Side-chain changes in a minibinder for an archaemetzincin

The surface this binder covered on the archaemetzincin from Nitrososphaerota was a mix of loops and helices, with a tryptophan, a phenylalanine and several tyrosines set among arginines and other polar residues. The 65-residue minibinder met it mainly with its first and third helices and its N-terminal loop. All structures and binding effects here are model predictions, and experiments might show something different.

Target sequence: MRKLRVIRSTVLGSIAEDVAERIKEVYRLDVTVDEGTFSVTPQSFNALRRQHNAVSLAEILSKMKGDDELLLALVDVDIYAPGLNYCFGIALKGVAVVSTYRLDPKFYGLPHDESLYRERIIKEACHEVGHLLGLQHCHEPKCVMRFSNWIYDTDVKGYMPCARCLKKLR

Starting binder: QNRYTLAGHKEWLKGMIRDMMEEFADHPEGVAIMSAMLDAVDAATSHDELHEIEKALYVLYRALE

Predicted complex (target, then binder):
Amino acid sequence: MRKLRVIRSTVLGSIAEDVAERIKEVYRLDVTVDEGTFSVTPQSFNALRRQHNAVSLAEILSKMKGDDELLLALVDVDIYAPGLNYCFGIALKGVAVVSTYRLDPKFYGLPHDESLYRERIIKEACHEVGHLLGLQHCHEPKCVMRFSNWIYDTDVKGYMPCARCLKKLR
Amino acid sequence: QNRYTLAGHKEWLKGMIRDMMEEFADHPEGVAIMSAMLDAVDAATSHDELHEIEKALYVLYRALE
């Protein structure tokens, strides 16, 4: 059974543990959650954009993880990938990064909503971990592997891969 | 589809607005608001203005759902 280690850059209440439990439910992984928080490196920060480059961040984290583990990092900073104005997450080199920055209802000027925030983080985590396990984007509307172009797409899809995507896992 | 450029960001956001207009075609007042948002996107001069329009689109979605 492959190991997944969950780390977080901010206190998220029980959300990191809830993410870990949902990943265990969805995937065949041995999931652990690190105690405490880690500091996001300034090396990935782009001051003109006021965002972290998600590729750089994931590459830096990949050099710091163990060879026999996957890593999921829940970060509280805004991120982008090349060619994009922002993204919710990225997966590369055994590392998944999920930014909570634009998943928080308060980012959109809405009241605090812990349930919606939690569900969004779970969906994005399951999406990026699916990529780590070799899943590609899927066109099934409720499949977690459907690409989220913006927050509406995340809200309308589920947290589970569809049956076709689940069959691809080994 | 370089969304980092202002023009690419505009085309991306107009696509989102048009998809939402189709999704909520049975809400003509909502469609009218989204049509005005398309005009606002064309008039925008910064990524920050476009981000604010995206937030407004999401708030409208929550009102229509």

In the starting model, binder residues W12, M16, M20, E54 and L57 gathered around the target's W150. Binder Y58 lay against target Y108, L110 and I151, while the N-terminal loop ran past target R49 and G83. Each candidate was compared with its parent, the best design up to that point.

The first candidate combined N2I and Y4G in the N-terminal loop and was predicted to bind worse. In the parent, N2 had only grazed target G83, while Y4 rested against target R49. Glycine removes that ring and makes a loop more flexible, either of which could have hurt, but the candidate had no reliable bound structure in which to check.

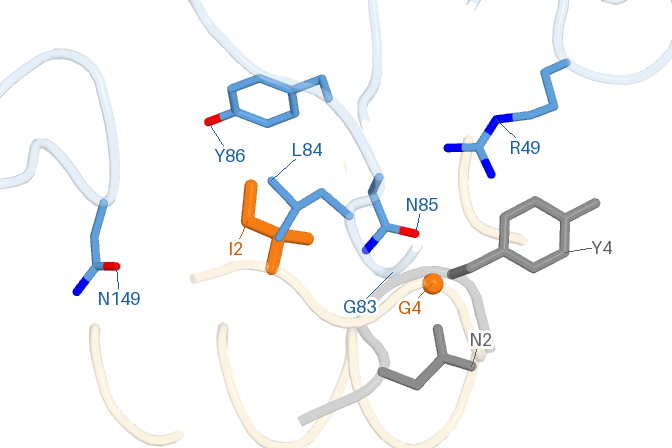
Y4G and N2I, with old side chains in gray, new ones in orange, and target residues, including R49, G83 and N85, in blue. Here and below, any dashes link polar atoms that lie close in one sampled model; the text follows the consensus of the predictions, so the two can differ.

Y4L, paired with L57R in the third helix, was strongly disfavored by the calculation. Y4 had leaned on target R49 and L57 on target W150. Where their replacements sat was uncertain. Burying a charge in the nonpolar cluster around the tryptophan would plausibly be costly, though the loop substitution may have contributed.

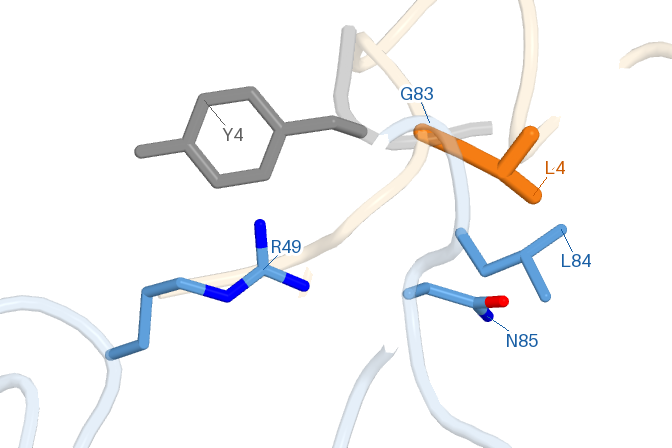
Y4L laid onto the parent's pose, near target R49, G83, L84 and N85.

R62Y, near the end of the third helix, was predicted to weaken binding. R62 had been close to target R120, so a neutral side chain might have been expected to relieve repulsion. The model could not place this candidate with confidence, and the parent's contacts did not explain the loss.

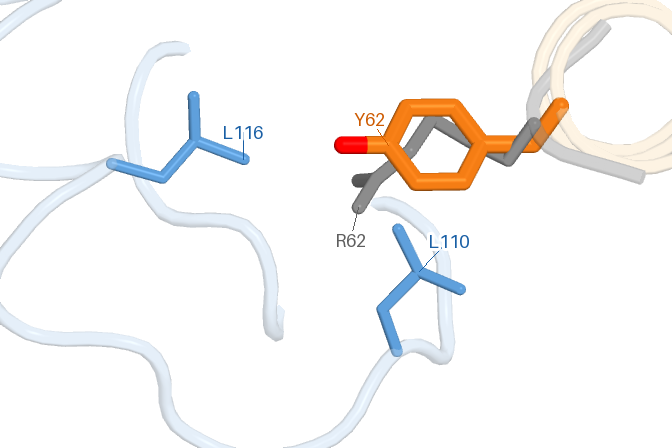
R62Y beside target L110 and L116.

A candidate with E54G and Y58F, both in the third helix, was expected to be a much weaker binder. E54 had hydrogen-bonded to target Y86 and lain against W150, while Y58 had hydrogen-bonded to target R120 and D155. No dependable complex emerged. Phenylalanine lacks tyrosine's hydroxyl, and glycine gives up the side chain while tending to loosen a helix, so both were plausible causes.

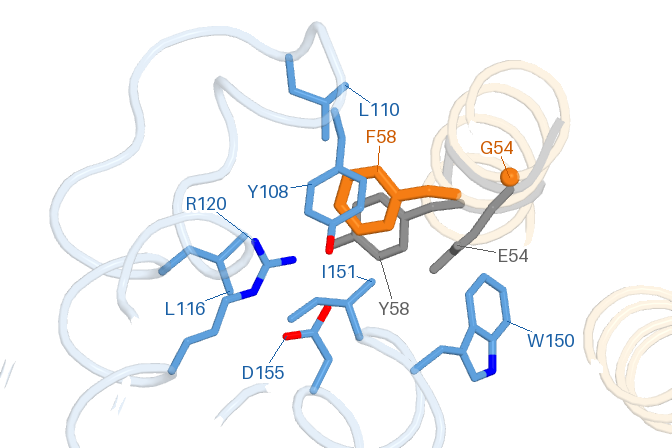
Y58F and E54G laid onto the parent's pose, among target residues including Y108, R120, W150 and D155.

N2T left predicted binding about the same, and the parent was retained. Like asparagine, threonine only brushed target G83, which suggested that this loop side chain contributed little. Binder H9 lost its hydrogen bond to target N85 without an evident net cost.

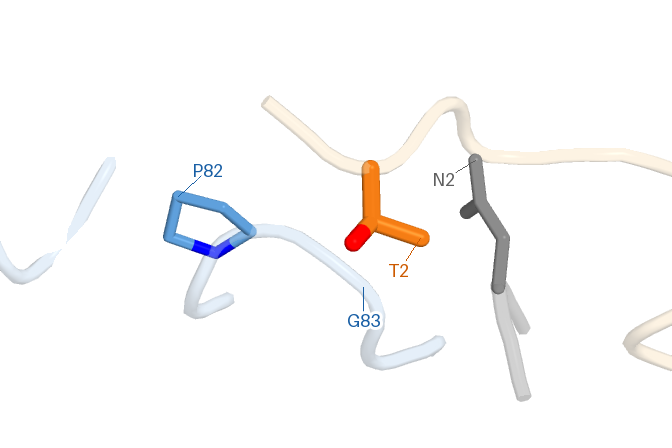
N2T near target P82 and G83, with the parent laid onto the candidate's pose.

Together, the third-helix substitutions E54S and V59M were predicted to weaken binding greatly. V59 had been at the fringe of target Y108 and L110, whereas E54 had engaged target Y86 and W150 directly. Serine may be too short to do the glutamate's job, but the bound arrangement was unresolved and the methionine could not be ruled out.

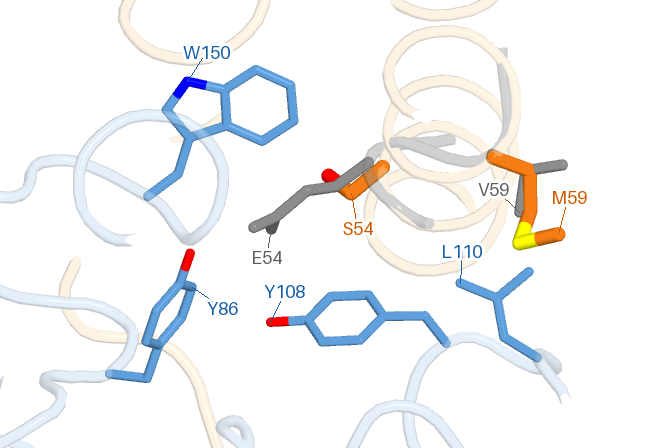
E54S and V59M laid onto the parent's pose, with target Y86, Y108, L110 and W150.

Combining Y4I with E54P gave a candidate predicted to bind far worse. It replaced both the ring beside target R49 and the hydrogen-bond partner of target Y86, and its own contacts could not be established. Proline lacks the backbone NH that a helix relies on, so it may also have distorted the third helix.

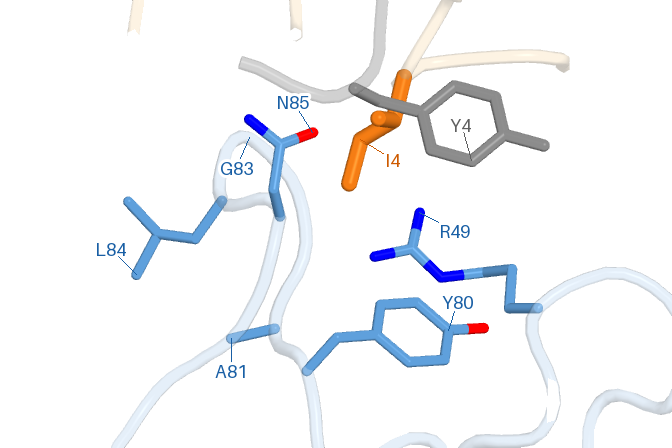
Y4I with target residues including R49, Y80, G83 and N85.

The pairing of Y4Q and Y58P was heavily disfavored by the calculation. Again there was no trustworthy complex to inspect. Besides losing the Y4 ring at target R49, the binder lost a tyrosine that suited both the nonpolar patch at target Y108, L110 and I151 and the charged R120 and D155. A proline within the helix probably added to the damage.

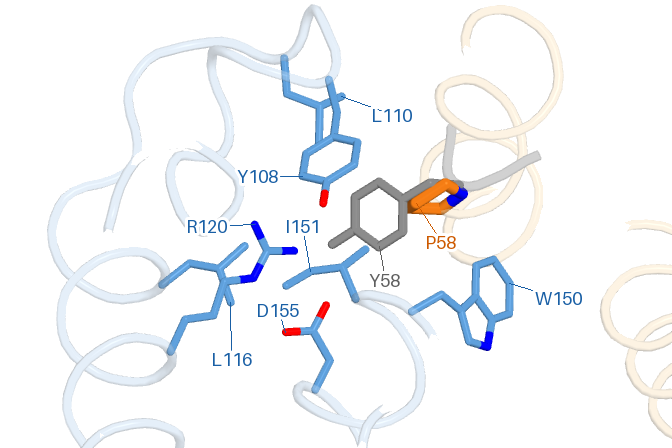
Y58P among target residues including Y108, L110, R120, I151 and D155.

M16I, in the first helix, was predicted to strengthen binding greatly. Methionine had touched target N149 and W150, while isoleucine touched only W150. Elsewhere, binder E23 came against target Y152, binder V59 met target L110, and binder Y61 replaced Y58 in hydrogen bonding to target D155. Binder R3 lost its backbone hydrogen bond to target G83. The stiffer, branched side chain may have seated the helices better around the tryptophan, although the contacts did not fully explain so large a gain. This candidate became the parent.

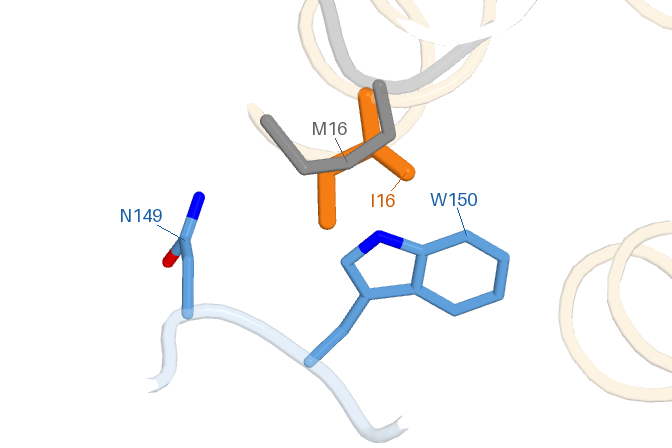
M16I beside target N149 and W150.

With E23K in the first helix and Y61A in the third, the next candidate was expected to be a stronger binder. Both positions stayed against target Y152, though the hydrogen bonds from E23 to that tyrosine and from Y61 to target D155 disappeared. Binder Y58 now reached target W150 and Y152 and recovered its hydrogen bond to D155. Removing a bulky neighbor may have let Y58 settle in, but the lysine's share could not be separated. Both substitutions were carried forward.

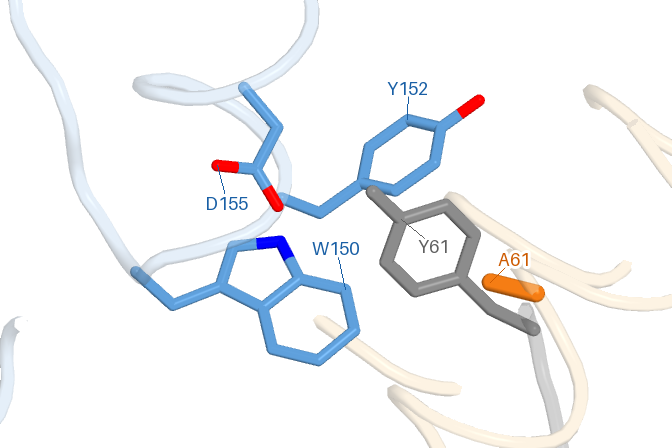
Y61A with target W150, Y152 and D155.

L57Y and A61V, a turn apart on the third helix, were jointly disfavored by the calculation. The larger side chains kept their respective target partners, W150 and Y152. Binder V59 and R62 gained contact with target L110, and binder K23 traded packing for a hydrogen bond to Y152. However, binder E54 and Y58 lost their packing against target W150 and D155, respectively. The added bulk seemed to displace useful neighbors.

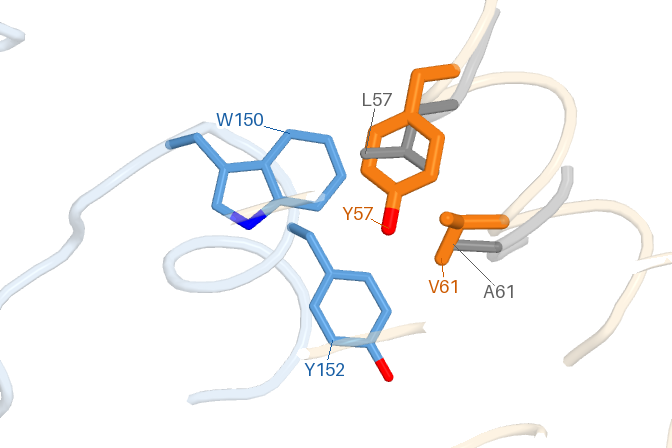
A61V and L57Y beside target W150 and Y152.

Introducing K55W and R62W into the third helix was predicted to weaken binding sharply. K55 had lain along target F107 and Y108 and hydrogen-bonded to the F107 backbone, whereas W55 touched Y108 and L110 without that bond. W62 exchanged the like-charge encounter with target R120 for contact with Y152, D155 and V156, and binder Y58 stopped packing against D155. The new aromatic surface apparently did not make up for what was disturbed.

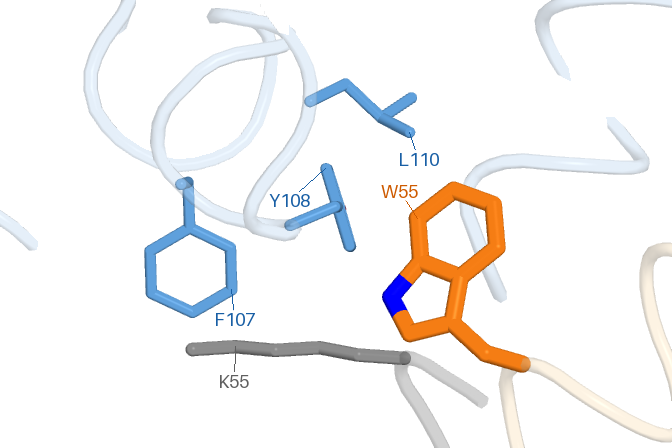
K55W with target F107, Y108 and L110.

Y4D in the loop, together with H51D in the third helix, was favored by the calculation. Where Y4 had simply rested on target R49, D4 formed a salt bridge with it and hydrogen-bonded to the backbone of target G83. H51 had scarcely reached target Y86 and R102, but D51 made a salt bridge with R102. Binder R3 and H9 also gained hydrogen bonds to target N85. Matching arginines with acids was a likely source of the gain, and both substitutions passed into the new parent.

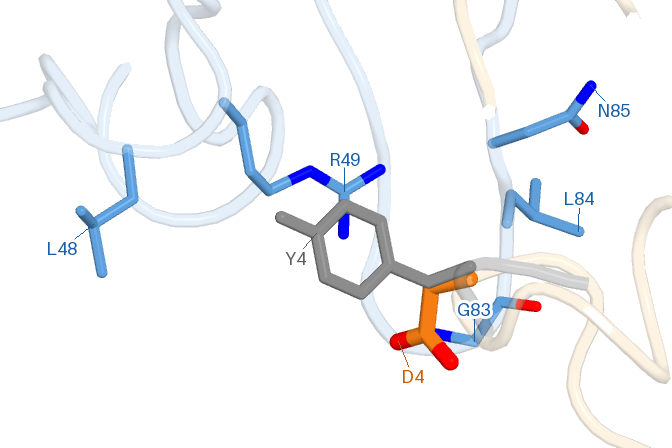
Y4D near target L48, R49, G83, L84 and N85.

After D51E, predicted binding was essentially unchanged. Glutamate preserved the salt bridge with target R102 and was long enough to touch target F107 as well. Either acid appeared to fit, and the parent kept D51.

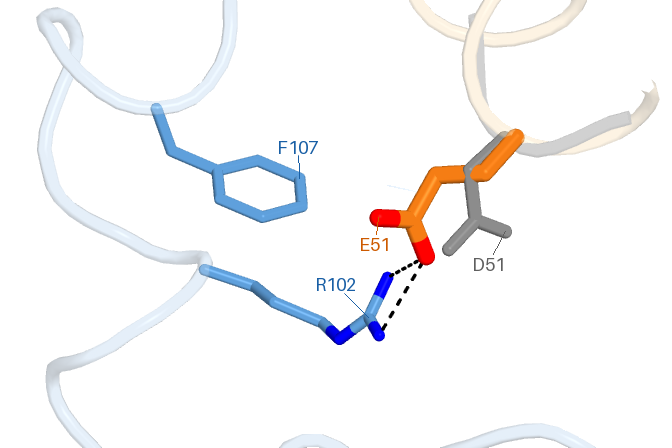
D51E with target R102 and F107.

The D4K candidate was predicted to bind worse. Lysine still lay against target R49, but like charges replaced the salt bridge and the hydrogen bond to target G83 was gone. Neighboring binder R3 also lost hydrogen bonds to target G83 and N85. As a lone substitution, this supported the idea that aspartate helped hold the loop in place.

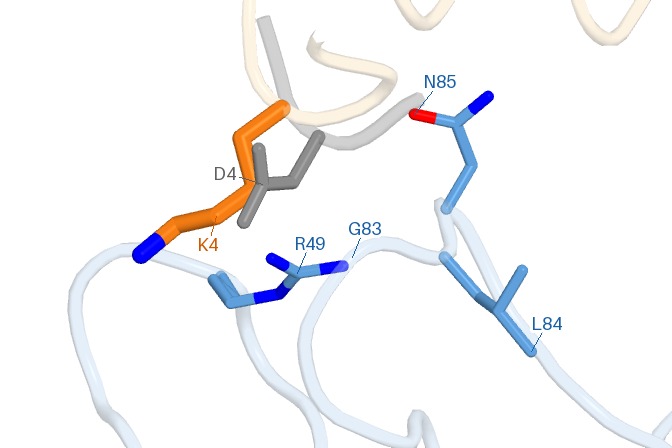
D4K near target R49, G83, L84 and N85.

M20V in the first helix, combined with D51T, made little difference to predicted binding, and neither was kept. Valine held on to target W150 but no longer reached Y152. Threonine gave up the salt bridge with target R102 and leaned on F107. Unless the substitutions offset each other, that bridge was dispensable, hinting that position 4 mattered more in the earlier pair of aspartates.

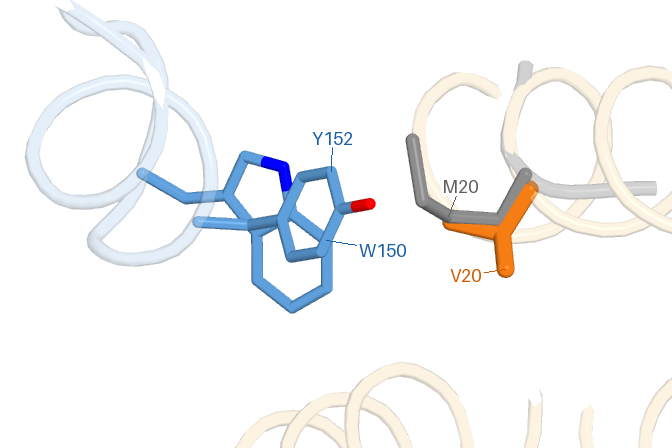
M20V beside target W150 and Y152.

A candidate carrying M20Y and L57F was expected to be a far weaker binder. Both rings kept the old contacts with target W150, and Y20 still reached target Y152. Yet binder K23 and A61 came away from Y152, with A61 now touching W150, and binder E54 lost contact with that tryptophan. As with the L57Y candidate, crowding around W150 was a reasonable explanation.

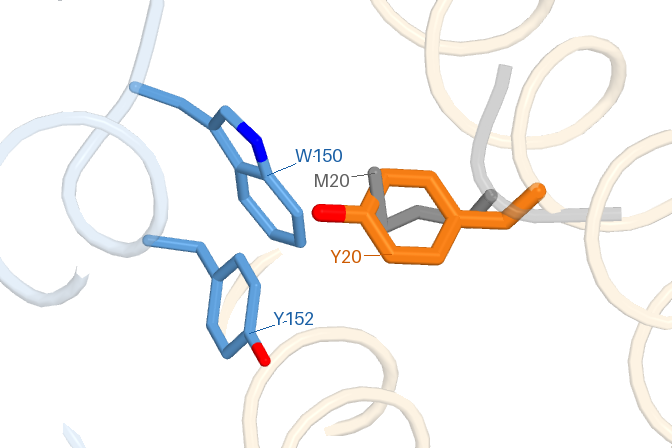
M20Y beside target W150 and Y152.

The best design overall carried Y4D, M16I, E23K, H51D and Y61A. It was predicted to bind far better than the start, and its interface was modelled with confidence.

Final binder: QNRDTLAGHKEWLKGIIRDMMEKFADHPEGVAIMSAMLDAVDAATSHDELDEIEKALYVLARALE

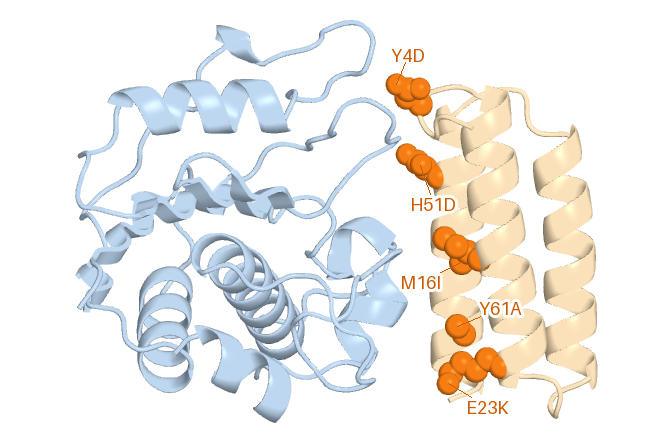
The whole final complex, with the target in pale blue, the binder in pale orange, and side chains that differ from the start as orange spheres.

On this target, the predictions favored a close, uncrowded fit around W150 and Y152. On the binder, that meant W12 accompanied by isoleucine at 16, methionine or perhaps valine at 20, leucine at 57, and alanine at 61 paired with lysine at 23. Binder E54, K55 and Y58 combined packing with hydrogen bonds, reaching target Y86, the F107 backbone, and R120 and D155, respectively. Every candidate that replaced one of them was predicted to bind far worse, though each also carried another substitution.

Among the charged contacts, the calculation favored aspartate at binder position 4, facing target R49, while position 51 accepted either acid and apparently threonine. It disfavored lysine at 4 and tyrosine at 62, along with combinations that put proline in the third helix, arginine at 57, tryptophans at 55 and 62, or aromatic rings at 20 or 57.